Scientist: The target is a bacterial helix-turn-helix arsenical resistance operon repressor, with this sequence: MEQNYKAYAKSLKVLSDETRLKIMDLLGEGELCACELLEEFSITQPTLSYHMKMLCDSGLVVSRKDGSMVKYTLNHDSLDDLKAFFKHMASGMLV

The starting nanobody is: EVQLVESGGGLVQPGGSLRLSCAASGFEFEFHSMSWVRQAPGKGLEWVADIDSDGDDTYYVDSVKGRFTISRDNAKKSLYLQMNSLRAEDTAVYYCAIIIPLTSSGYKIQHRGQGTLVTVSS

Backbone model:
């Protein structure tokens, strides 16, 4: 589906940022709230929200509300799909 | 807890119009792309339309282009599907969904509601 390449390009564009890569790495250890993420960076709340919106819109991260708190987790299905795409490219025509 | 609640379905004659709504809660709706999917009686799920988190980009399956319009209101945490020029083949249960597009298998539904039935019949 042509739309899938647009989704991959969006994911790669989103991942091409140092802060967002660090966020992804931190989420690899489990679910975190916005407050826990803010403690790891010298950035403002609006700056974090910008990054989280980009990660969520691309499908790499999912959000949920727990009372008044927002929590984030990695979307492993999205990551697995991206990994499979790279594996396909790496193993293709080189035979 | 993520909840998606669809409404607005009903019985309509061919050529008629309906507007579906979806109330979202339990997540940051305004951060996520949203979709409508549908299931006709005895058939599998069919992707219908997508809208990005800001509402700037929309995408449609060819069979509904020009007739259906997906929209969202982030302040109200709501997703909409305006359906015009309805046909019998549009008869289905319509689901508000968060999907993950996949290159090799199309898409995967991450969340969906219980659906709202649209029946197009004379």
């Amino acid at each position: 589906m042509e739309q899938n390449y647009k989704a991959y390009a969006k994911s790669l564009k989103v991942l091409s940022d140092e802060t967002r890569l660090k966020i992804m790495d931190l989420l690899g250890e489990g679910e975190l709230c916005a407050c826990e993420l803010l403690e790891e960076f010298s950035i403002t709340q609006p700056t974090l929200s910008y990054h989280m919106k980009m990660l969520c819109d691309s499908g790499l991260v999912v959000s949920r509300k727990d009372g008044s708190m927002v929590k984030y987790t990695l979307n492993h299905d999205s990551l697995d799909d991206l990994k499979a795409f790279f594996k396909h490219m790496a193993s293709g025509m080189l035979v | 807890e993520v909840q998606l609640v669809e409404s607005g379905g009903g019985l309509v004659q061919p050529g008629g119009s309906l507007r579906l709504s979806c109330a979202a809660s339990g997540f940051e709706f305004e951060f996520h792309s949203m979709s409508w999917v549908r299931q006709a009686p005895g058939k599998g799920l069919e992707w219908v339309a997508d809208i990005d988190s800001d509402g700037d980009d929309t995408y449609y399956v060819d069979s509904v282009k020009g007739r259906f319009t997906i929209s969202r209101d982030n302040a109200k945490k709501s997703l909409y599907l305006q359906m015009n020029s309805l046909r019998a083949e549009d008869t289905a249960v319509y689901y508000c969904a968060i999907i993950i597009p996949l290159t090799s298998s199309g898409y995967k539904i991450q969340h969906r509601g219980q659906g709202t039935l649209v029946t197009v019949s004379s």

Colleague: However plausible they seem, the structures and binding effects here are all computed, not measured.

Scientist: Numbering sequentially along each chain, take T to Y at binder position 103, in CDR3. The threonine lies against target Y8 and hydrogen bonds to it. Does the mutation make the binder less effective?

Colleague: No, more effective, by prediction, so this variant becomes the parent sequence. The tyrosine contacts target Y8, F85 and H88 and hydrogen bonds to H88, while its backbone bonds to N4, Y8 and D81. Its ring probably reaches an aromatic patch that threonine is too short to cover.

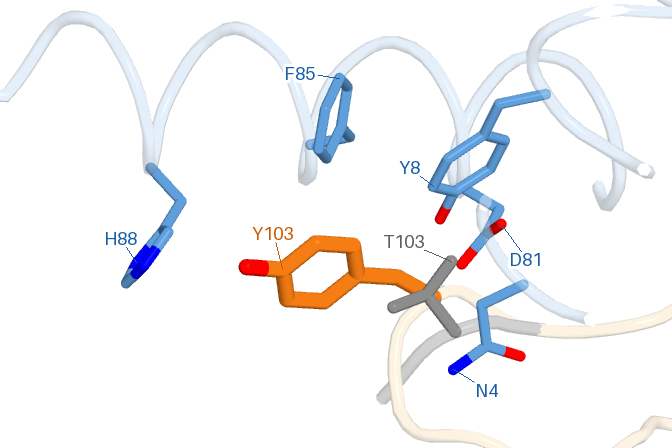
T to Y at position 103 near target N4, Y8, D81, F85 and H88, with the old side chain gray, the new one orange and target residues blue. Each close-up shows one of several predicted models, with close polar atoms joined by dashes; some don't hold up in repeat predictions, and the text doesn't count them.

Scientist: Binder G55, in CDR2, has no lasting contact with the target. Is the variant with G to E at position 55 a stronger or weaker binder than the parent sequence?

Colleague: Neither, it is predicted to be about on par, and glycine stays. The glutamate finds no steady partner either, and binder Y103 loses its backbone bond to target N4 at no apparent cost.

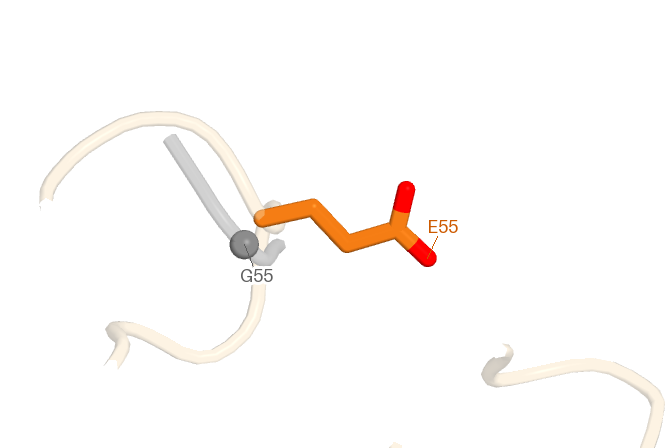
G to E at position 55, with no target residue close enough to show.

Scientist: In CDR1, binder F27 only grazes target S63, R64 and K65. Would F to H at position 27 be a gain or a loss for binding?

Colleague: A predicted loss, and the binder can no longer be placed reliably. Such faint contacts don't explain that, though the phenylalanine may support the loop's shape.

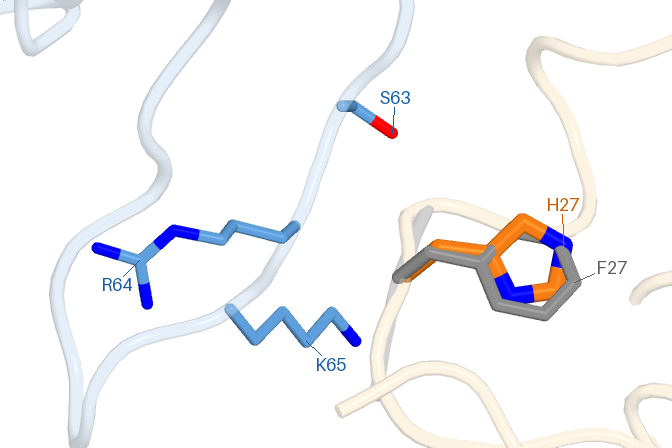
F to H at position 27, near target S63, R64 and K65.

Scientist: Binder L102, in CDR3, rests against target D81. Does L to S at position 102 tend to improve or spoil binding?

Colleague: It improves predicted binding greatly, and the serine joins the parent sequence. Its backbone hydrogen bonds to target N4 in place of binder Y103's, and binder P101 settles against target Y8, although binder K108 stops packing against target D77. Removing a greasy side chain from beside a carboxylate plausibly lets the loop sit better.

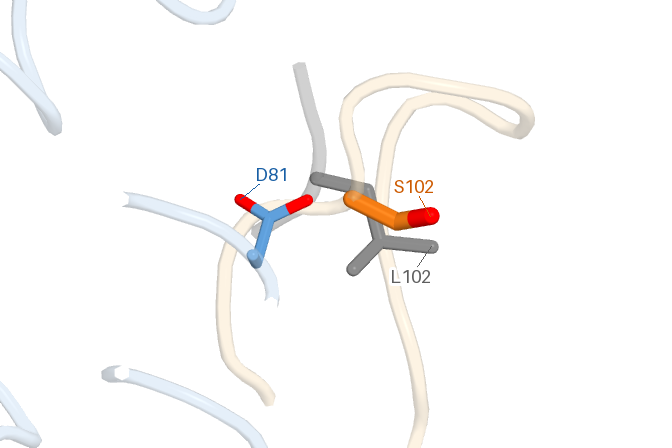
L to S at position 102, beside target D81.

Scientist: Binder E28, in CDR1, contacts target S63, V70 and Y72, with a hydrogen bond to Y72 and another from its backbone to S63. Does E to D at position 28 render the binder less effective?

Colleague: Yes, far less effective in the predictions. Aspartate keeps the backbone bond and the V70 contact but loses Y72 entirely. The charge is unchanged, so the likely problem is being one carbon too short.

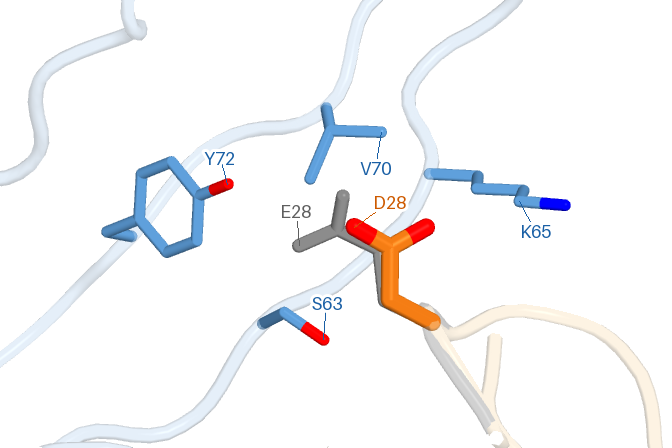
E to D at position 28, among target S63, K65, V70 and Y72.

Scientist: Binder F31, also in CDR1, lies on a target helix at M52, K53 and C56, and bonds backbone to backbone with D57. Is the variant with F to L at position 31 stronger or weaker?

Colleague: Much weaker, as modelled. Leucine holds those contacts except for M52. Binder E28 also loses target Y72, though it gains a salt bridge to target K65. The smaller, branched side chain seems to fill this site poorly.

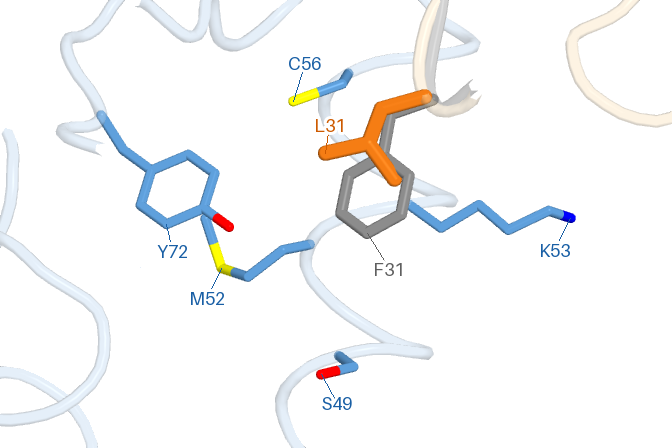
F to L at position 31, with target S49, M52, K53, C56 and Y72.

Scientist: Against that same helix, would F to M at position 31 be a gain or a loss?

Colleague: A large computed loss. Methionine touches the same target residues as phenylalanine, and only the packing of binder E28 against target Y72 disappears. The contacts hardly explain so large an effect, but a flexible chain may be a poor substitute for a flat, rigid ring.

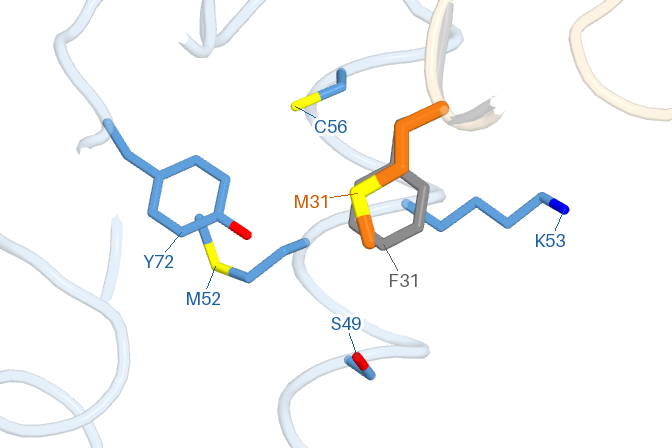
F to M at position 31, with target S49, M52, K53, C56 and Y72.

Scientist: Does F to R at position 31, again replacing the ring on target M52, K53 and C56, improve or spoil binding?

Colleague: It is predicted to spoil it badly, and no dependable binding arrangement emerges. A positive charge is probably unwelcome on a largely nonpolar patch beside target K53. Phenylalanine stays.

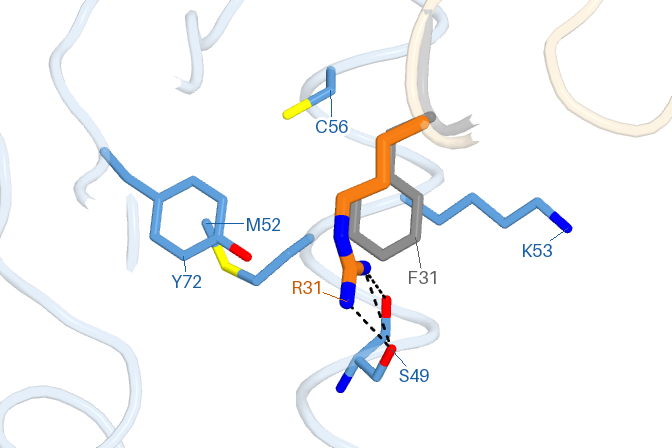
F to R at position 31, with target S49, M52, K53, C56 and Y72.

Scientist: Binder I100, in CDR3, leans on target D77 and S78. Does I to V at position 100 make the binder less effective?

Colleague: Yes, it is expected to be less effective. Valine only brushes target N75, D77 and S78, and the backbone bonds from binder S102 to target N4 and binder Y103 to target Y8 vanish. Binder K108 and Q110 gain contacts with D77, but isoleucine's extra carbon seems to help seat the loop.

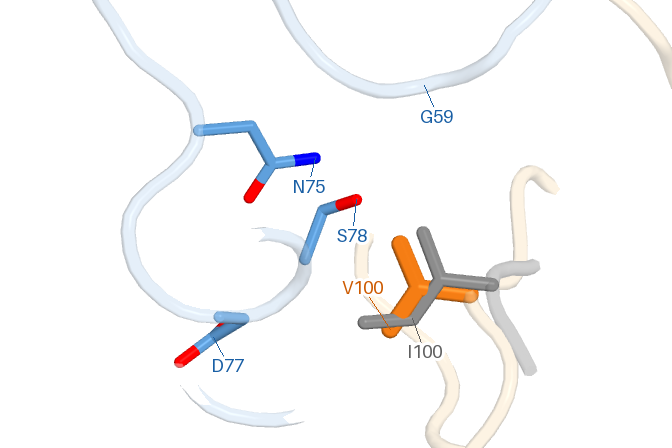
I to V at position 100, near target G59, N75, D77 and S78.

Scientist: Binder S102 bonds through its backbone to target N4. Is the variant with S to F at position 102 stronger or weaker than the parent sequence?

Colleague: Far weaker, by prediction. The N4 bond survives, but the ring presses on target D81, and binder P101 comes off target Y8. That resembles the arrangement with leucine, suggesting that hydrophobic bulk here keeps the neighboring proline from settling.

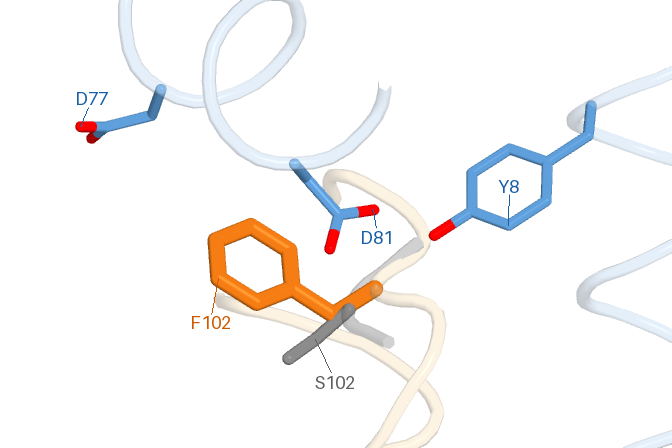
S to F at position 102, near target Y8, D77 and D81.

Scientist: Binder H32, in CDR1, sits against target C56 and V62 and hydrogen bonds to S63. Would H to Y at position 32 be a gain or a loss?

Colleague: A large predicted loss, with the binder's placement left uncertain. Tyrosine may be too long for this spot between the target's helix and strand.

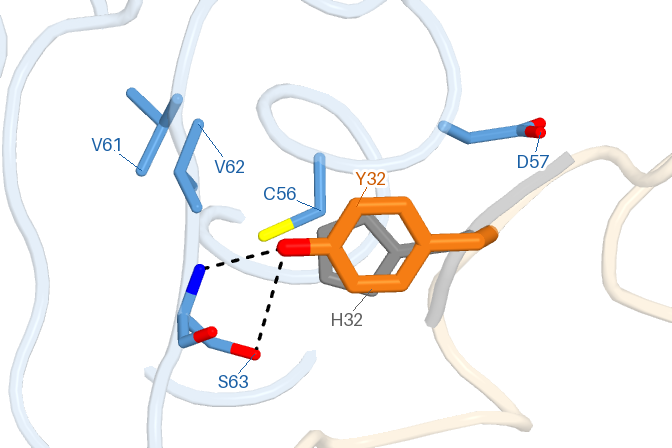
H to Y at position 32, with target C56, D57, V61, V62 and S63.

Scientist: Binder E30, in the same loop, scarcely reaches target K53. Does E to Y at position 30 tend to improve or spoil binding?

Colleague: It tends to spoil it in the predictions. The tyrosine does lie against K53, binder S53 gains a hydrogen bond to that lysine, and binder F31 reaches target Y72. However, binder E28 loses both its bond and its packing with Y72, which may outweigh the additions.

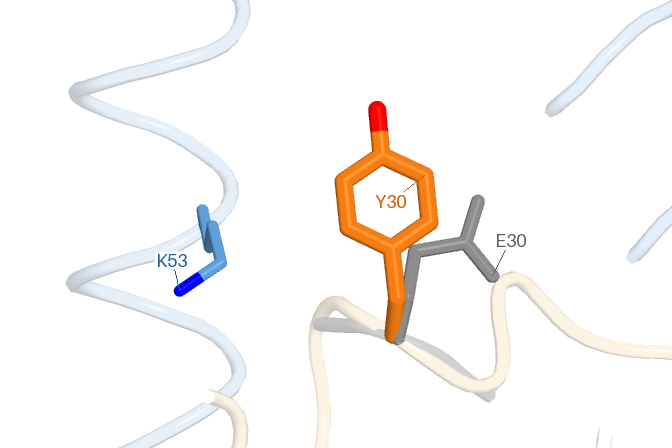
E to Y at position 30, beside target K53.

Scientist: Return to the binder histidine that meets target C56, V62 and S63. Does H to N at position 32 leave the binder less effective?

Colleague: Yes, less effective, as computed. Asparagine only skims target C56 and D57, and the S63 bond is gone. Polarity apparently isn't enough without the ring's reach and shape.

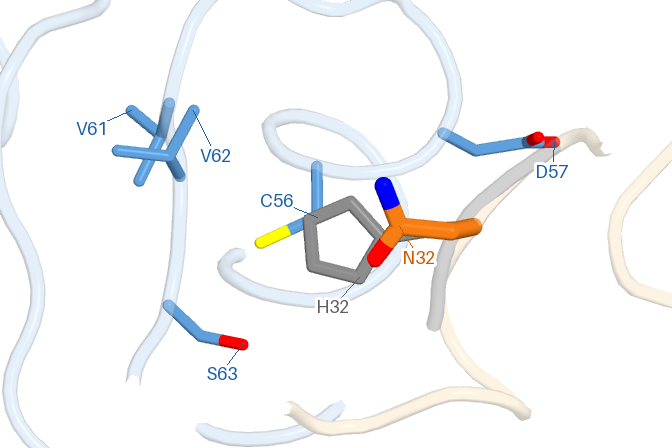
H to N at position 32, with target C56, D57, V61, V62 and S63.

Scientist: Binder S53, in CDR2, nestles against target D57, hydrogen bonding through both backbone and side chain. Is the variant with S to Y at position 53 stronger or weaker?

Colleague: It is predicted to be much weaker. Tyrosine spreads over target K53, M54 and D57 and keeps the backbone bond, but the side-chain bond goes. Binder D54 also loses its salt bridge to target K53, and binder E28 its packing against target Y72. The added surface probably can't replace a small, well-placed hydroxyl.

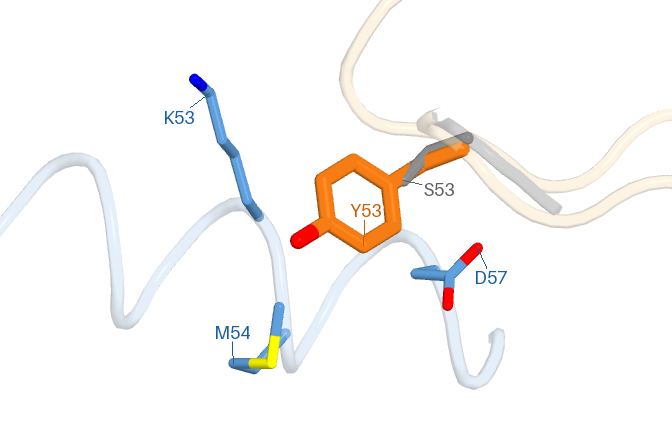
S to Y at position 53, against target K53, M54 and D57.

Scientist: Would H to A at position 32, removing the ring that touches target C56, V62 and S63, be a gain or a loss?

Colleague: A large loss in modelled binding. Alanine makes only a glancing contact with target D57, presumably leaving the histidine's space empty.

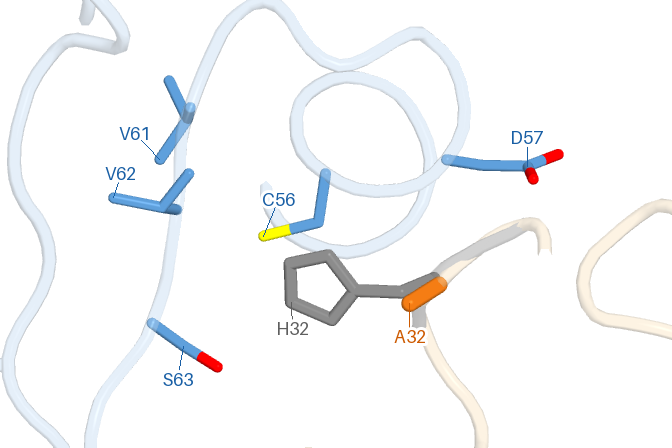
H to A at position 32, with target C56, D57, V61, V62 and S63.

Scientist: Binder Y103 now lies against target F85 and H88, hydrogen bonds to H88, and makes backbone bonds to Y8 and D81. Does Y to R at position 103 improve or spoil binding?

Colleague: It spoils predicted binding severely. Arginine stretches along target A84, F85 and H88 and keeps the D81 bond, but the H88 and Y8 bonds go, as does binder P101's contact with Y8. This patch seems to need an aromatic ring with a polar tip, beyond mere length.

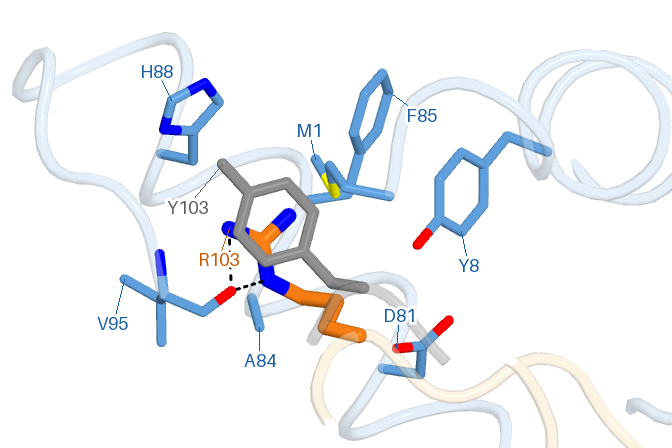
Y to R at position 103, among target residues including Y8, D81, A84, F85 and H88.

Scientist: Binder H32 still bridges target C56, V62 and S63. Does H to R at position 32 render the binder less effective?

Colleague: Yes, far less effective, by prediction. Arginine trades those contacts for a hydrogen bond to the backbone of target D57, and binder S33 loses a bond to D57. Together with tyrosine, asparagine and alanine, this suggests a site closely matched to histidine's size and bonding geometry.

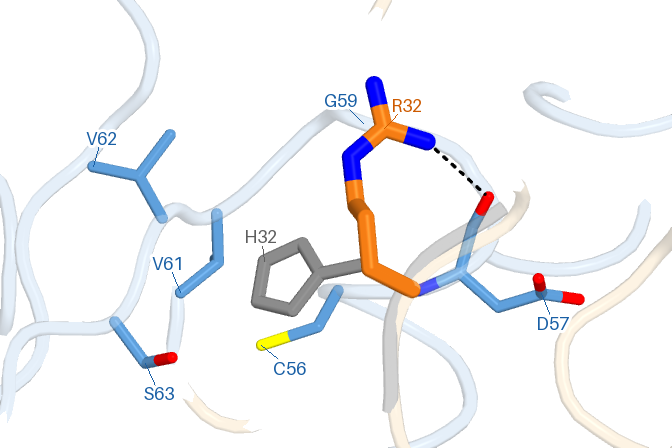
H to R at position 32, with target C56, D57, G59, V61, V62 and S63.

Scientist: Binder D54, in CDR2, forms a salt bridge with target K53. Is the variant with D to W at position 54 stronger or weaker than the parent sequence?

Colleague: Stronger, as predicted, and the mutation is kept. Tryptophan covers target K53, M54 and D57. Binder E30 gains a backbone bond to K53 and binder Q110 a hydrogen bond to target D77, while binder S33 loses its backbone bond to D57. Broad packing, with less negative charge near D57, probably outweighs the salt bridge.

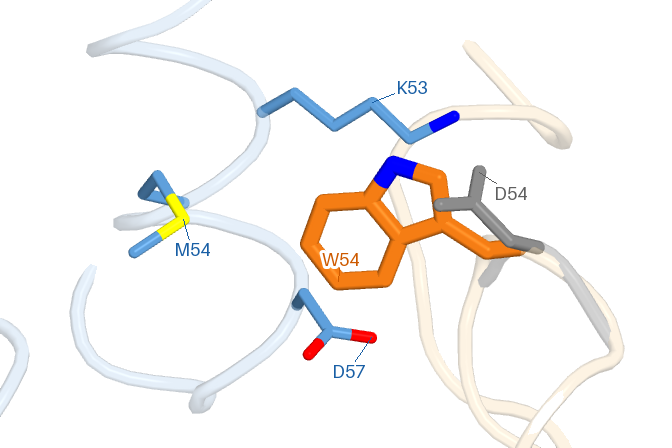
D to W at position 54, against target K53, M54 and D57.

Scientist: Which variant is best overall?

Colleague: The one combining T to Y at position 103, L to S at position 102 and D to W at position 54. It is predicted to bind far better than the start, with a confidently modelled interface. Its sequence is: EVQLVESGGGLVQPGGSLRLSCAASGFEFEFHSMSWVRQAPGKGLEWVADIDSWGDDTYYVDSVKGRFTISRDNAKKSLYLQMNSLRAEDTAVYYCAIIIPSYSSGYKIQHRGQGTLVTVSS

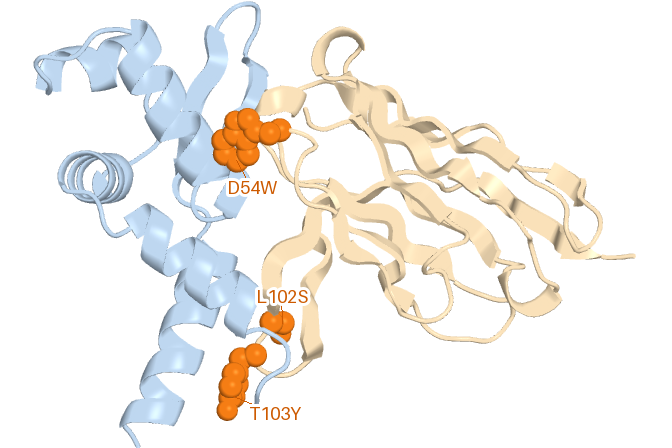
The final complex, with the target pale blue, the binder pale orange and the side chains that differ from the start as orange spheres.

Scientist: What does this target want from a binder?

Colleague: The predictions favor aromatic side chains at three binder positions: F31 on target M52, K53 and C56, W54 on the same helix, and Y103 against target F85 and H88. They favor precisely sized polar residues too, with binder E28 reaching target Y72, binder H32 bonding to target S63, and binder S53 to target D57. In CDR3 they prefer isoleucine's reach at position 100 and a small serine at 102, and in CDR1 they favor keeping F27 and E30.

They argue against bulk at binder positions 53 and 102, shorter side chains at 28 and 100, and arginine at 31, 32 or 103. Added contact alone is a poor guide, since it can come at the expense of a well-placed hydrogen bond or a neighbor's packing.